The target is a bacterial histidine kinase/HSP90-like ATPase domain-containing protein.

Target sequence: MESQDFHKLLEQRRTFFCYSGLLSEDVLSTFSSIVREQVNEMEDDAEITKRVFGIFVEQAQNVIRYSKERIATGGTGTVAISRAEDGFLVEAINPMDEQNVVDLRQNLAELKVMDSKELRRAYKQRLRDGPPEGSKGAGLGFIEMARKADRFEFDFVGSTELLFVFKVWIKEVSS

Starting nanobody sequence: QVQLVESGGGLVQPGRSLRLSCAASGYTSDLYNAAWYRQAPGKQRELVASINGYGSLDYADSVKGRFTISRDNGKNTVYLQMNSLKPEDTAVYYCNVFHYDYWGQGTQVTVSS

Predicted complex (target, then binder):
């Protein structure tokens, strides 16, 4: 892919932040102030800014914890934030172990059909349980993103290298 | 390795106050998600208070209005301010952070005459 094609792709998607590589807690901490500043310059509503930033952090931490390509300090993946027509798109992509696909797909599909009352109940249940593993359903981070998103989509893509894709849209307050 | 150090527990009389602290070390990110849990002898662990990266606060009904969770990201510390303490608040209190993956060792709070 030529450099101008890469530039046009990012411009066309209106991507204003993109990180691709090894993501660690230190890297996330370094970028967090930059991301917060960029979102604040684009959005006056503090509630929307908190949602965008919170979802960015959550998605980055999911890459750190769940990427198939991991070392002790972090995981490989991509996190990007783009300006959408009516808000923001926050997306993450990471290599995924085939062993994790069945459970994760089922857990996320269950979240996708929950209404706001069901999501709130699921969040409180997961928070109360506070277990490190062995619990049914999606992890606390995915439940909270589902609660804070206006829309989310997930996919498992690729033939040789399986990639997990998670997209969250956050709408600006209208009318 | 992330380590959590809880402090501020002790023996106090009913109606008094304590402030629990949970300090994180061995890590550089902000404390976006944190919670306090407690476990009394012979009882199941229960959520006391939580704060997350979206600013949402949750309190157990038994402590609402008396306890306040807060954080100071500049010091990587989470606090639990406990006012109007009752004998029923006697328990070991545990801090939990970072999507609730890391636990502290706990600090004993005893409310007794």
């Amino acid at each position: 892919m030529e450099s101008q094609d890469f530039h046009k792709l990012l411009e066309q998607r209106r991507t204003f932040f993109c990180y691709s590589g090894l993501l660690s807690e230190d890297v996330l901490s370094t970028f967090s102030s930059i991301v917060r500043e960029q979102v604040n310059e684009m959005e006056d509503d503090a509630e929307i800014t908190k949602r965008v930033f919170g979802i960015f952090v959550e998605q980055a931490q999911n890459v750190i914890r769940y990427s198939k390509e991991r070392i002790a300090t972090g995981g490989t993946g991509t996190v990007a934030i783009s300006r959408a027509e009516d808000g923001f798109l926050v997306e993450a992509i990471n290599p995924m172990d085939e062993q994790n696909v069945v459970d994760l797909r089922q857990n996320l599909a269950e979240l996708k059909v929950m209404d706001s009352k069901e999501l709130r109940r699921a969040y409180k249940q997961r928070l109360r349980d506070g277990p490190p593993e062995g619990s049914k359903g999606a992890g606390l981070g995915f439940i909270e993103m589902a609660r804070k998103a206006d829309r989310f989509e997930f996919d498992f893509v690729g033939s040789t290298e399986l990639l997990f894709v998670f997209k969250v849209w956050i709408k600006e307050v209208s009318s | 390795q992330v380590q959590l150090v809880e402090s501020g527990g002790g023996l106090v009389q009913p109606g008094r106050s304590l402030r629990l602290s949970c300090a994180a070390s061995g890590y550089t990110s902000d404390l976006y998600n944190a919670a306090w849990y407690r476990q009394a002898p012979g009882k199941q662990r229960e959520l006391v208070a939580s704060i997350n990266g979206y600013g949402s606060l949750d309190y157990a009904d038994s402590v609402k209005g008396r306890f306040t969770i807060s954080r100071d990201n500049g010091k990587n510390t989470v606090y639990l301010q406990m006012n109007s303490l009752k004998p029923e608040d006697t328990a070991v209190y545990y801090c939990n952070v970072f999507h609730y993956d890391y636990w502290g060792q706990g600090t004993q709070v005893t409310v007794s005459s």

All structures here are computed models, and every effect on binding is a prediction rather than a measurement.

## Candidate 1

Relative to the starting design, mutating Tyr54 to Glu and Asp58 to Tyr in CDR2 weakens the predicted association. Tyr54 originally rests against target Gly54, Ile55, Glu144 and Lys148, while Asp58 forms a salt bridge with target Lys124. The variant cannot be placed reliably, so lost aromatic packing is only a possible cause. The starting design remains the current lead.

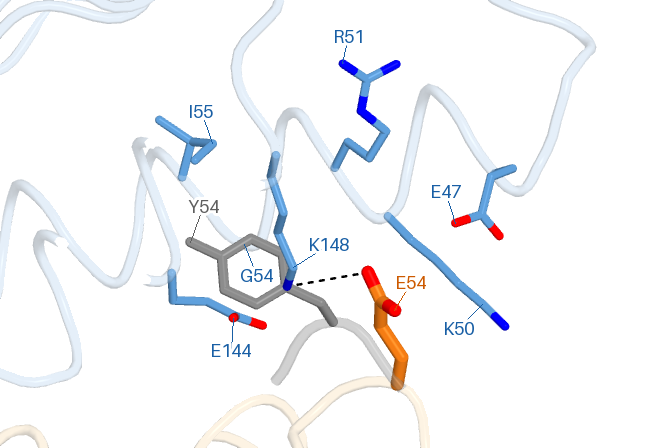
Tyr54 to Glu, with the old side chain gray, the new one orange, and target residues including Ile55, Glu144 and Lys148 blue. In every panel, a dashed line is a polar contact in that particular model; the text goes by what most predictions agree on, which may be fewer bonds.

## Candidate 2

Set against the current lead, the Gly53 to Ala variant shows superior predicted binding. Glycine at this CDR2 position has no steady partner, whereas alanine meets target Val57, suggesting a useful hydrophobic contact. Binder Tyr32 also gains contact with target Leu28, and binder Asn33 hydrogen-bonds to target Gln61. Ala53 is carried forward.

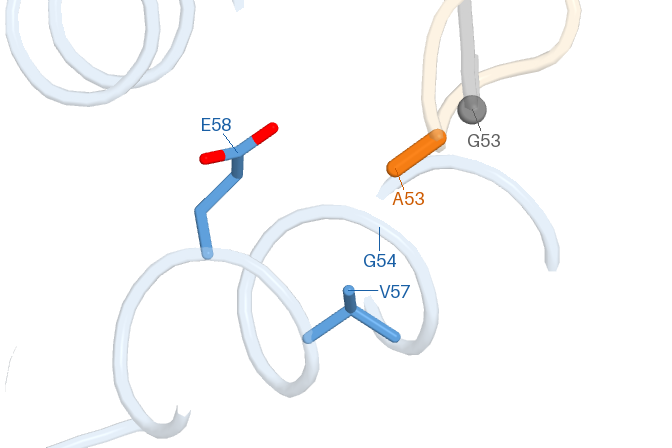
Gly53 to Ala beside target Gly54, Val57 and Glu58.

## Candidate 3

After Gly55 to Asp, Ser56 to Asp and Asp101 to Pro, the modeled interface is plausibly more stable. In CDR2, Asp56 replaces a hydrogen bond to target Lys148 with a salt bridge. Asp55 and CDR3 Pro101, at previously unengaged positions, only graze target Lys50 and Pro131, respectively. Charge complementarity may outweigh the hydrogen bonds lost from binder Asn33 and His99, although no mutation is isolated. All three are retained.

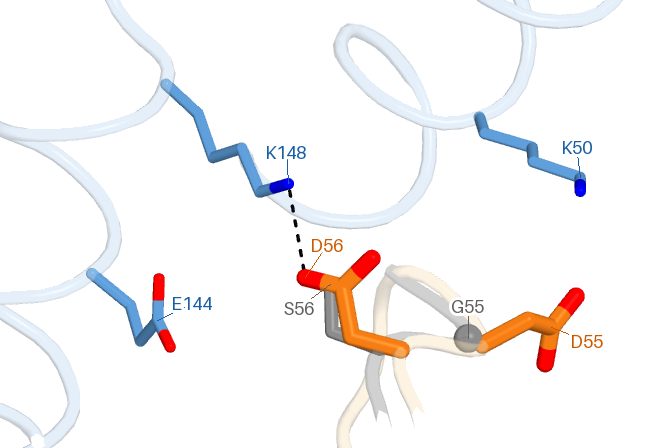
Ser56 to Asp and Gly55 to Asp with target Lys50, Glu144 and Lys148.

## Candidate 4

Relative to the current lead, Tyr32 to Phe leaves the predicted association essentially unaltered. This CDR1 ring still lies against target Phe53 and Val57, and now also meets target Leu28 and Ser32. The hydroxyl appears dispensable on this largely nonpolar patch, but the lead keeps Tyr32.

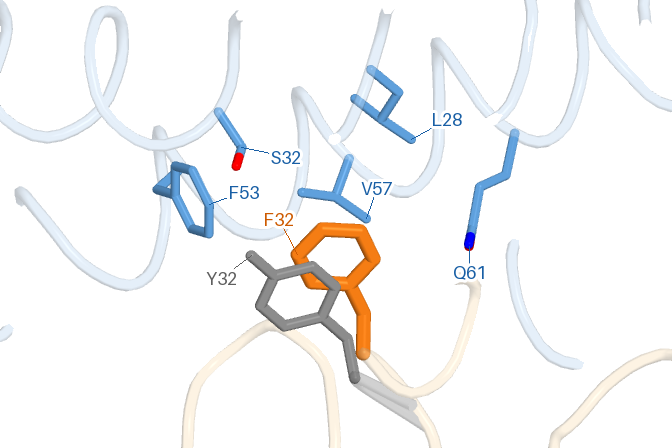
Tyr32 to Phe among target Leu28, Ser32, Phe53 and Val57.

## Candidate 5

The variant combining Ser29 to Ile, Asp30 to Glu and Asp56 to Ser is indistinguishable from the current lead in predicted binding. In CDR1, Ile29 gives up a hydrogen bond to target Glu25, Glu30 gains a salt bridge with target Arg36, and Tyr32 leaves target Phe53 and Val57. Ser56 holds target Lys148 by a hydrogen bond instead of a salt bridge. Gains and losses may cancel, and the lead is unchanged.

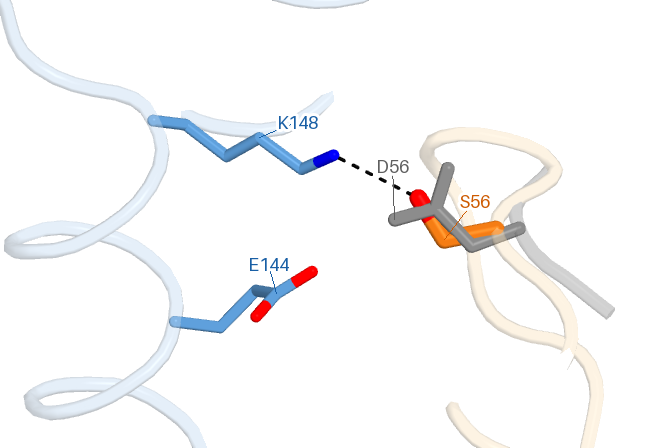
Asp56 to Ser near target Glu144 and Lys148.

## Candidate 6

With Thr28 to Asp and Asp58 to Glu, the modeled interface is plausibly as stable as before. Binder position 28 goes from packing against target Glu25 to merely brushing it. Binder Glu58 keeps contact with target Leu127 but loses the salt bridge to Lys124, which therefore seems nonessential. Neither mutation is kept.

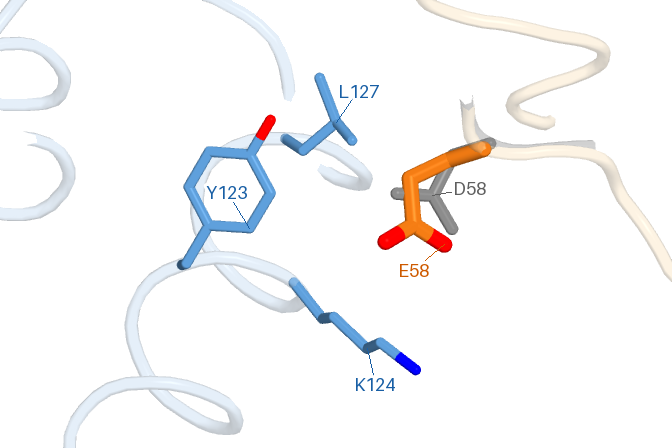
Asp58 to Glu with target Tyr123, Lys124 and Leu127.

## Candidate 7

Asp30 to Ile with Tyr100 to Gly does not appreciably alter the predicted association relative to the current lead. Ile30 reaches target Ser29, where aspartate had no steady contact. CDR3 position 100 is marginal to the interface with either residue, which may explain why its ring can go. The lead stands.

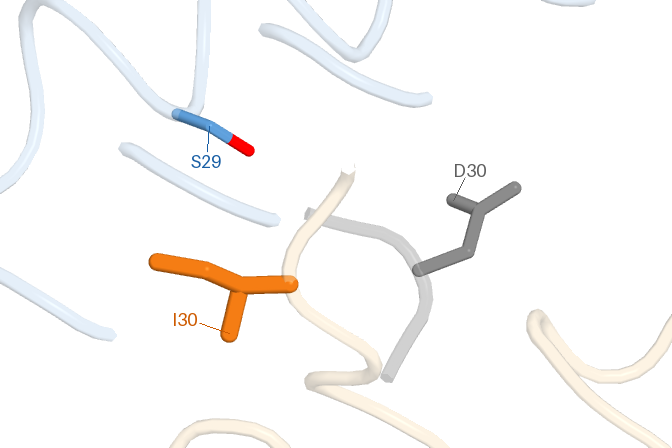
Asp30 to Ile beside target Ser29, with the old binder superimposed on the new pose.

## Candidate 8

Set against the current lead, the variant with Ala53 to Gly, Asp56 to Ser and Pro101 to Arg is far inferior in predicted binding. The pose shifts, position 53 leaves target Val57, and position 56 disengages from target Lys148. Arg101 skims target Arg65, a like charge, and binder Tyr54 loses packing against target Ile55 and Glu58. New salt bridges from binder Asp30 and Asp55 apparently do not compensate. Since Ser56 is tolerated in candidate 5, the other mutations or the combination are likelier causes. None is retained.

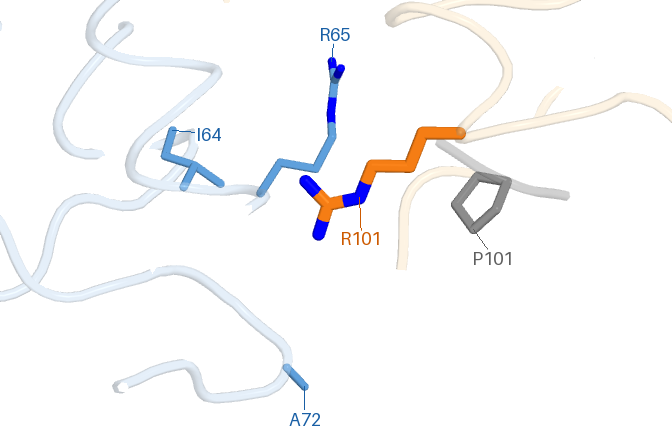
Pro101 to Arg near target Ile64, Arg65 and Ala72, with the old binder superimposed on the new pose.

## Candidate 9

After Tyr54 to Trp, Asp58 to Asn and Phe98 to Leu, the modeled interface is plausibly about as stable as before. Trp54 preserves the tyrosine's contacts, adds target Met145 and hydrogen-bonds to the backbone of target Arg51, suggesting that either aromatic fits. Asn58 forfeits the salt bridge to target Lys124. In CDR3, Leu98 covers target Leu127 and Leu140 as phenylalanine does. The lead is unchanged.

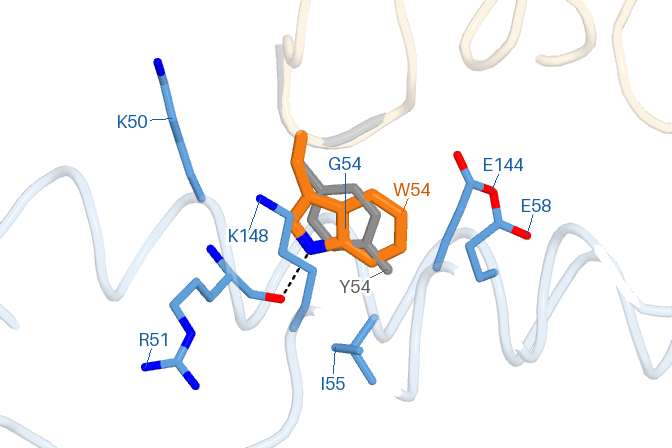
Tyr54 to Trp among target Arg51, Ile55, Glu144 and Lys148.

## Candidate 10

Relative to the current lead, Tyr54 to Arg greatly weakens the predicted association. Arginine forms a salt bridge with target Glu144 but abandons the ring's packing against target Arg51, Ile55 and Glu58. Its charge also lies near target Arg147 and Lys148, and binder Asp56 loses its bridge to Lys148. Poorer packing and repulsion probably both contribute, and Tyr54 stays.

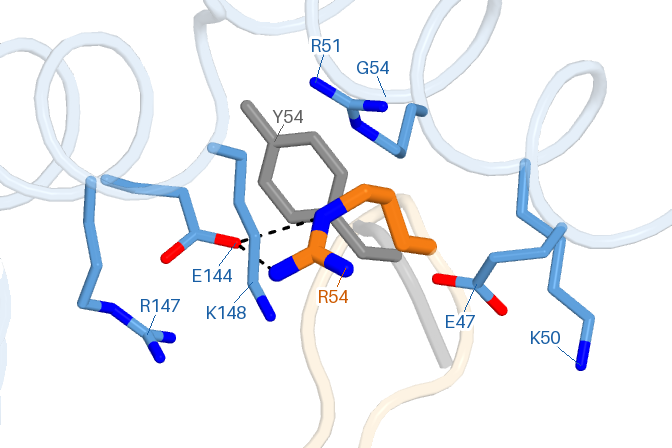
Tyr54 to Arg with target Glu144, Arg147 and Lys148.

## Candidate 11

The variant carrying Ser50 to Met, Asn52 to Leu and His99 to Phe is far inferior to the current lead in predicted binding. In the lead, Ser50 contacts target Leu127, while Asn52 and His99 hydrogen-bond to target Glu144 and Arg65, respectively. Nonpolar side chains cannot supply those bonds, but without a dependable pose for the variant the cause remains uncertain. All three mutations are dropped.

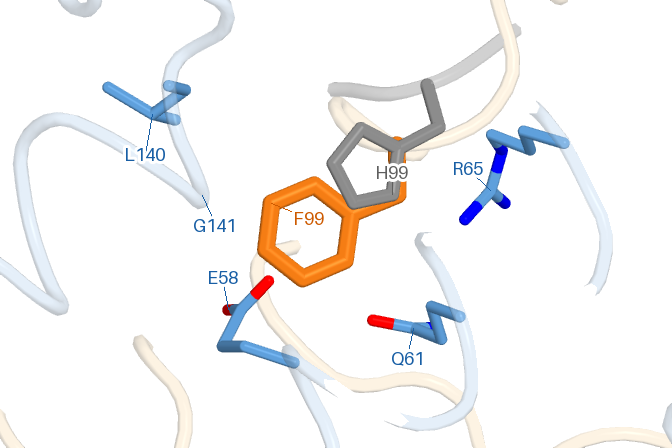
His99 to Phe near target Glu58, Gln61 and Arg65, with the variant superimposed on the earlier design's pose.

## Candidate 12

Following Tyr27 to Thr, Tyr32 to Val and Phe98 to Ile, the modeled interface is plausibly less stable. Position 27 still only grazes target Glu25, and Ile98 maintains contact with target Leu127 and Leu140. Val32, however, no longer reaches target Phe53 and Val57, making the missing ring a likely, though unisolated, contributor. The lead stands.

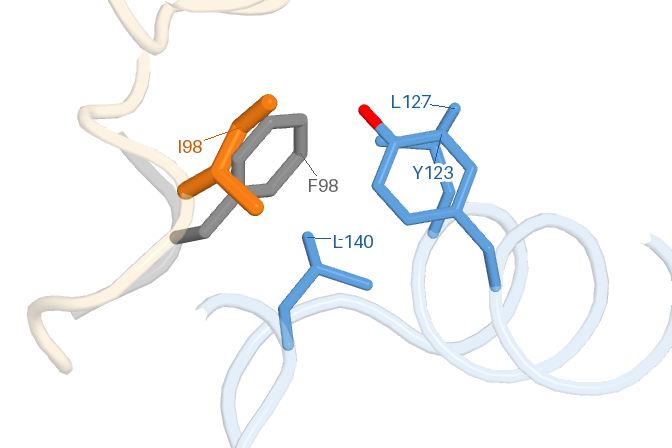
Phe98 to Ile with target Tyr123, Leu127 and Leu140.

## Candidate 13

Relative to the current lead, Asn33 to Asp with Tyr100 to Asn strengthens the predicted association. The local contacts do not explain this: Asp33 trades a hydrogen bond to target Glu58 for a close approach of like charges, and position 100 still just brushes target Pro131. The benefit may arise elsewhere in CDR1, where binder Tyr27 now meets target Ser29 and the backbone of binder Ser29 hydrogen-bonds to target Gln61. Both mutations are carried forward.

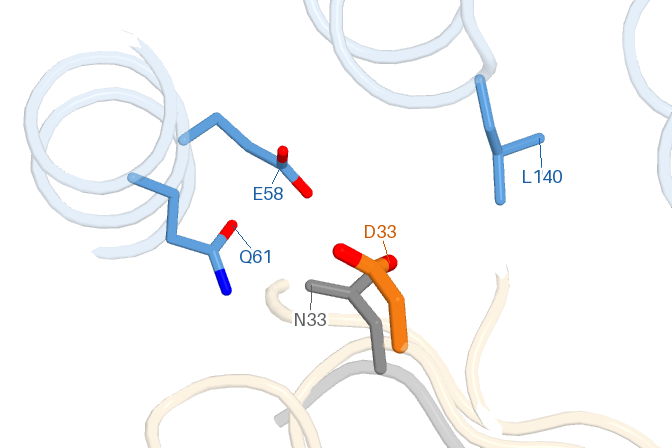
Asn33 to Asp near target Glu58, Gln61 and Leu140.

## Candidate 14

Compared with the current lead, the Thr28 to Arg and Asn52 to Asp variant has far inferior predicted binding. Arg28 and Asp52 gain salt bridges with target Asp26 and Lys148, respectively. However, Asp52 loses the hydrogen bond to target Tyr123 and crowds the negatively charged target Glu144, while the CDR1 contacts gained in candidate 13 disappear. These costs appear to dominate, and neither mutation is kept.

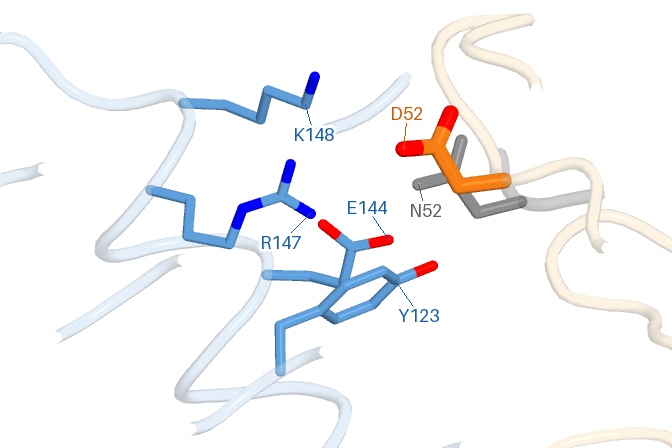
Asn52 to Asp among target Tyr123, Glu144, Arg147 and Lys148.

## Candidate 15

After Tyr32 to Asp and Phe98 to Leu, the modeled interface is plausibly much less stable. Asp32 vacates target Phe53 and Val57, Leu98 keeps target Leu140 but not Leu127, and binder Ser29 loses its backbone hydrogen bonds. Because Leu98 is tolerated in candidate 9, replacing a ring with a charge beside a hydrophobic patch is the likelier liability. The lead is unchanged.

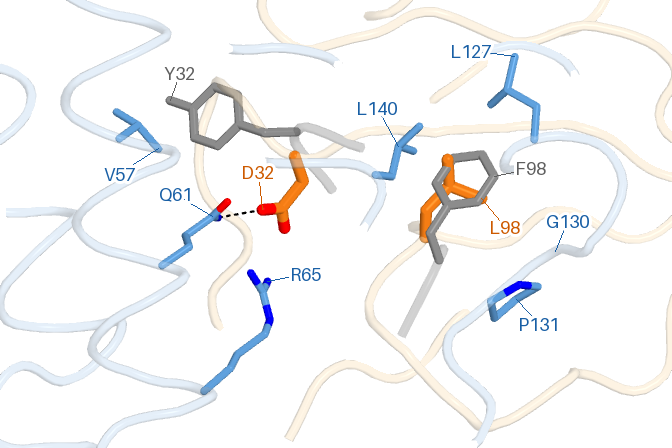
Phe98 to Leu and Tyr32 to Asp with target Val57, Gln61, Leu127 and Leu140.

## Candidate 16

Together, Asp30 to Ala, Asp56 to Ser and Phe98 to Tyr weaken the predicted association relative to the current lead. Ala30 removes a like charge near target Glu25, but also a salt bridge that the lead now makes with target Arg65. Ser56 reduces the bridge with target Lys148 to a hydrogen bond, and Tyr98 retains target Leu140 while losing Leu127. The losses may be cumulative, and no mutation is adopted.

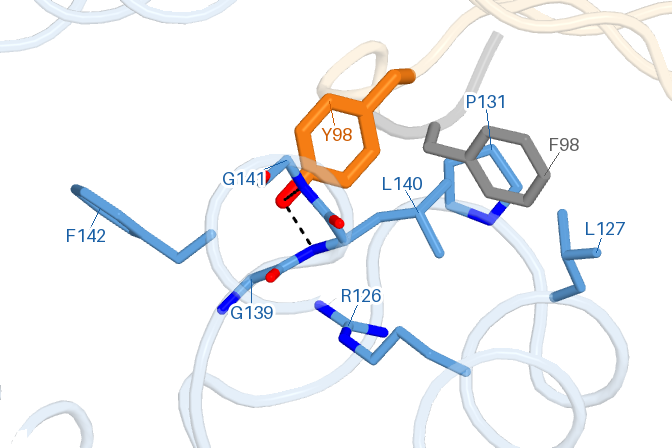
Phe98 to Tyr near target Leu127, Pro131 and Leu140.

## Candidate 17

Set against the current lead, the Asp56 to Pro and Asn96 to Gly variant is far inferior in predicted binding. Pro56 gives up the salt bridge to target Lys148 and only skims Arg120, while CDR3 Gly96 loses contact with target Pro131. The pose shifts and several CDR1 contacts vanish, perhaps because proline and glycine alter the loops' backbone preferences. Neither is retained.

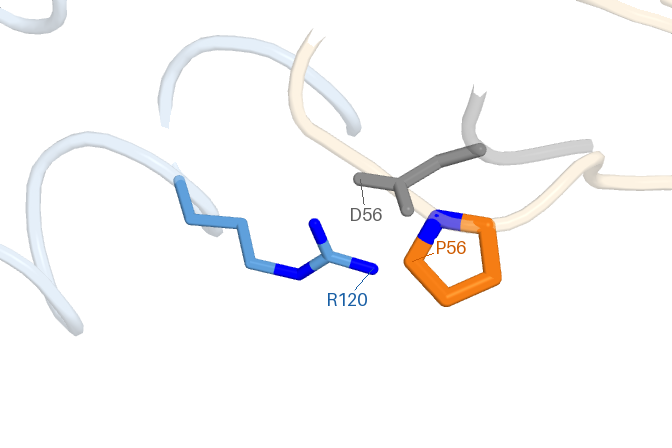
Asp56 to Pro beside target Arg120, with the old binder superimposed on the new pose.

## Final design and target preferences

Candidate 13 is the best design overall, with far better predicted binding than the start. It carries Asn33 to Asp, Gly53 to Ala, Gly55 to Asp, Ser56 to Asp, Tyr100 to Asn and Asp101 to Pro.

Final sequence: QVQLVESGGGLVQPGRSLRLSCAASGYTSDLYDAAWYRQAPGKQRELVASINAYDDLDYADSVKGRFTISRDNGKNTVYLQMNSLKPEDTAVYYCNVFHNPYWGQGTQVTVSS

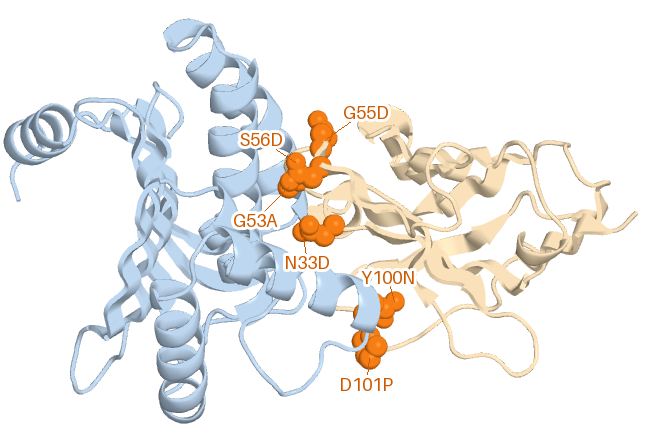
The final complex, with the target pale blue, the binder pale orange and side chains that differ from the start as orange spheres.

The predictions favor an aromatic residue at binder position 54, against target Gly54, Ile55, Glu144 and Lys148, and another at position 32, against target Phe53 and Val57. Position 98 suits a hydrophobic side chain spanning target Leu127 and Leu140, beside the framework contacts of binder Tyr37, Leu47 and Trp103. Alanine is preferred over glycine at position 53, the only gain traced to a single mutation.

Among polar binder residues, the models favor Asp56 opposite target Lys148, a neutral Asn52 near target Tyr123 and Glu144, and a CDR1 that engages target Glu25, Gln61 and Arg65. Positions 58 and 100 appear more permissive. The predictions disfavor arginine at position 54 and, on the evidence of combined mutations, glutamate at 54, valine or aspartate at 32, leucine or aspartate at 52, and proline at 56 with glycine at 96. An added salt bridge does not reliably improve predicted binding when it costs packing or brings like charges together.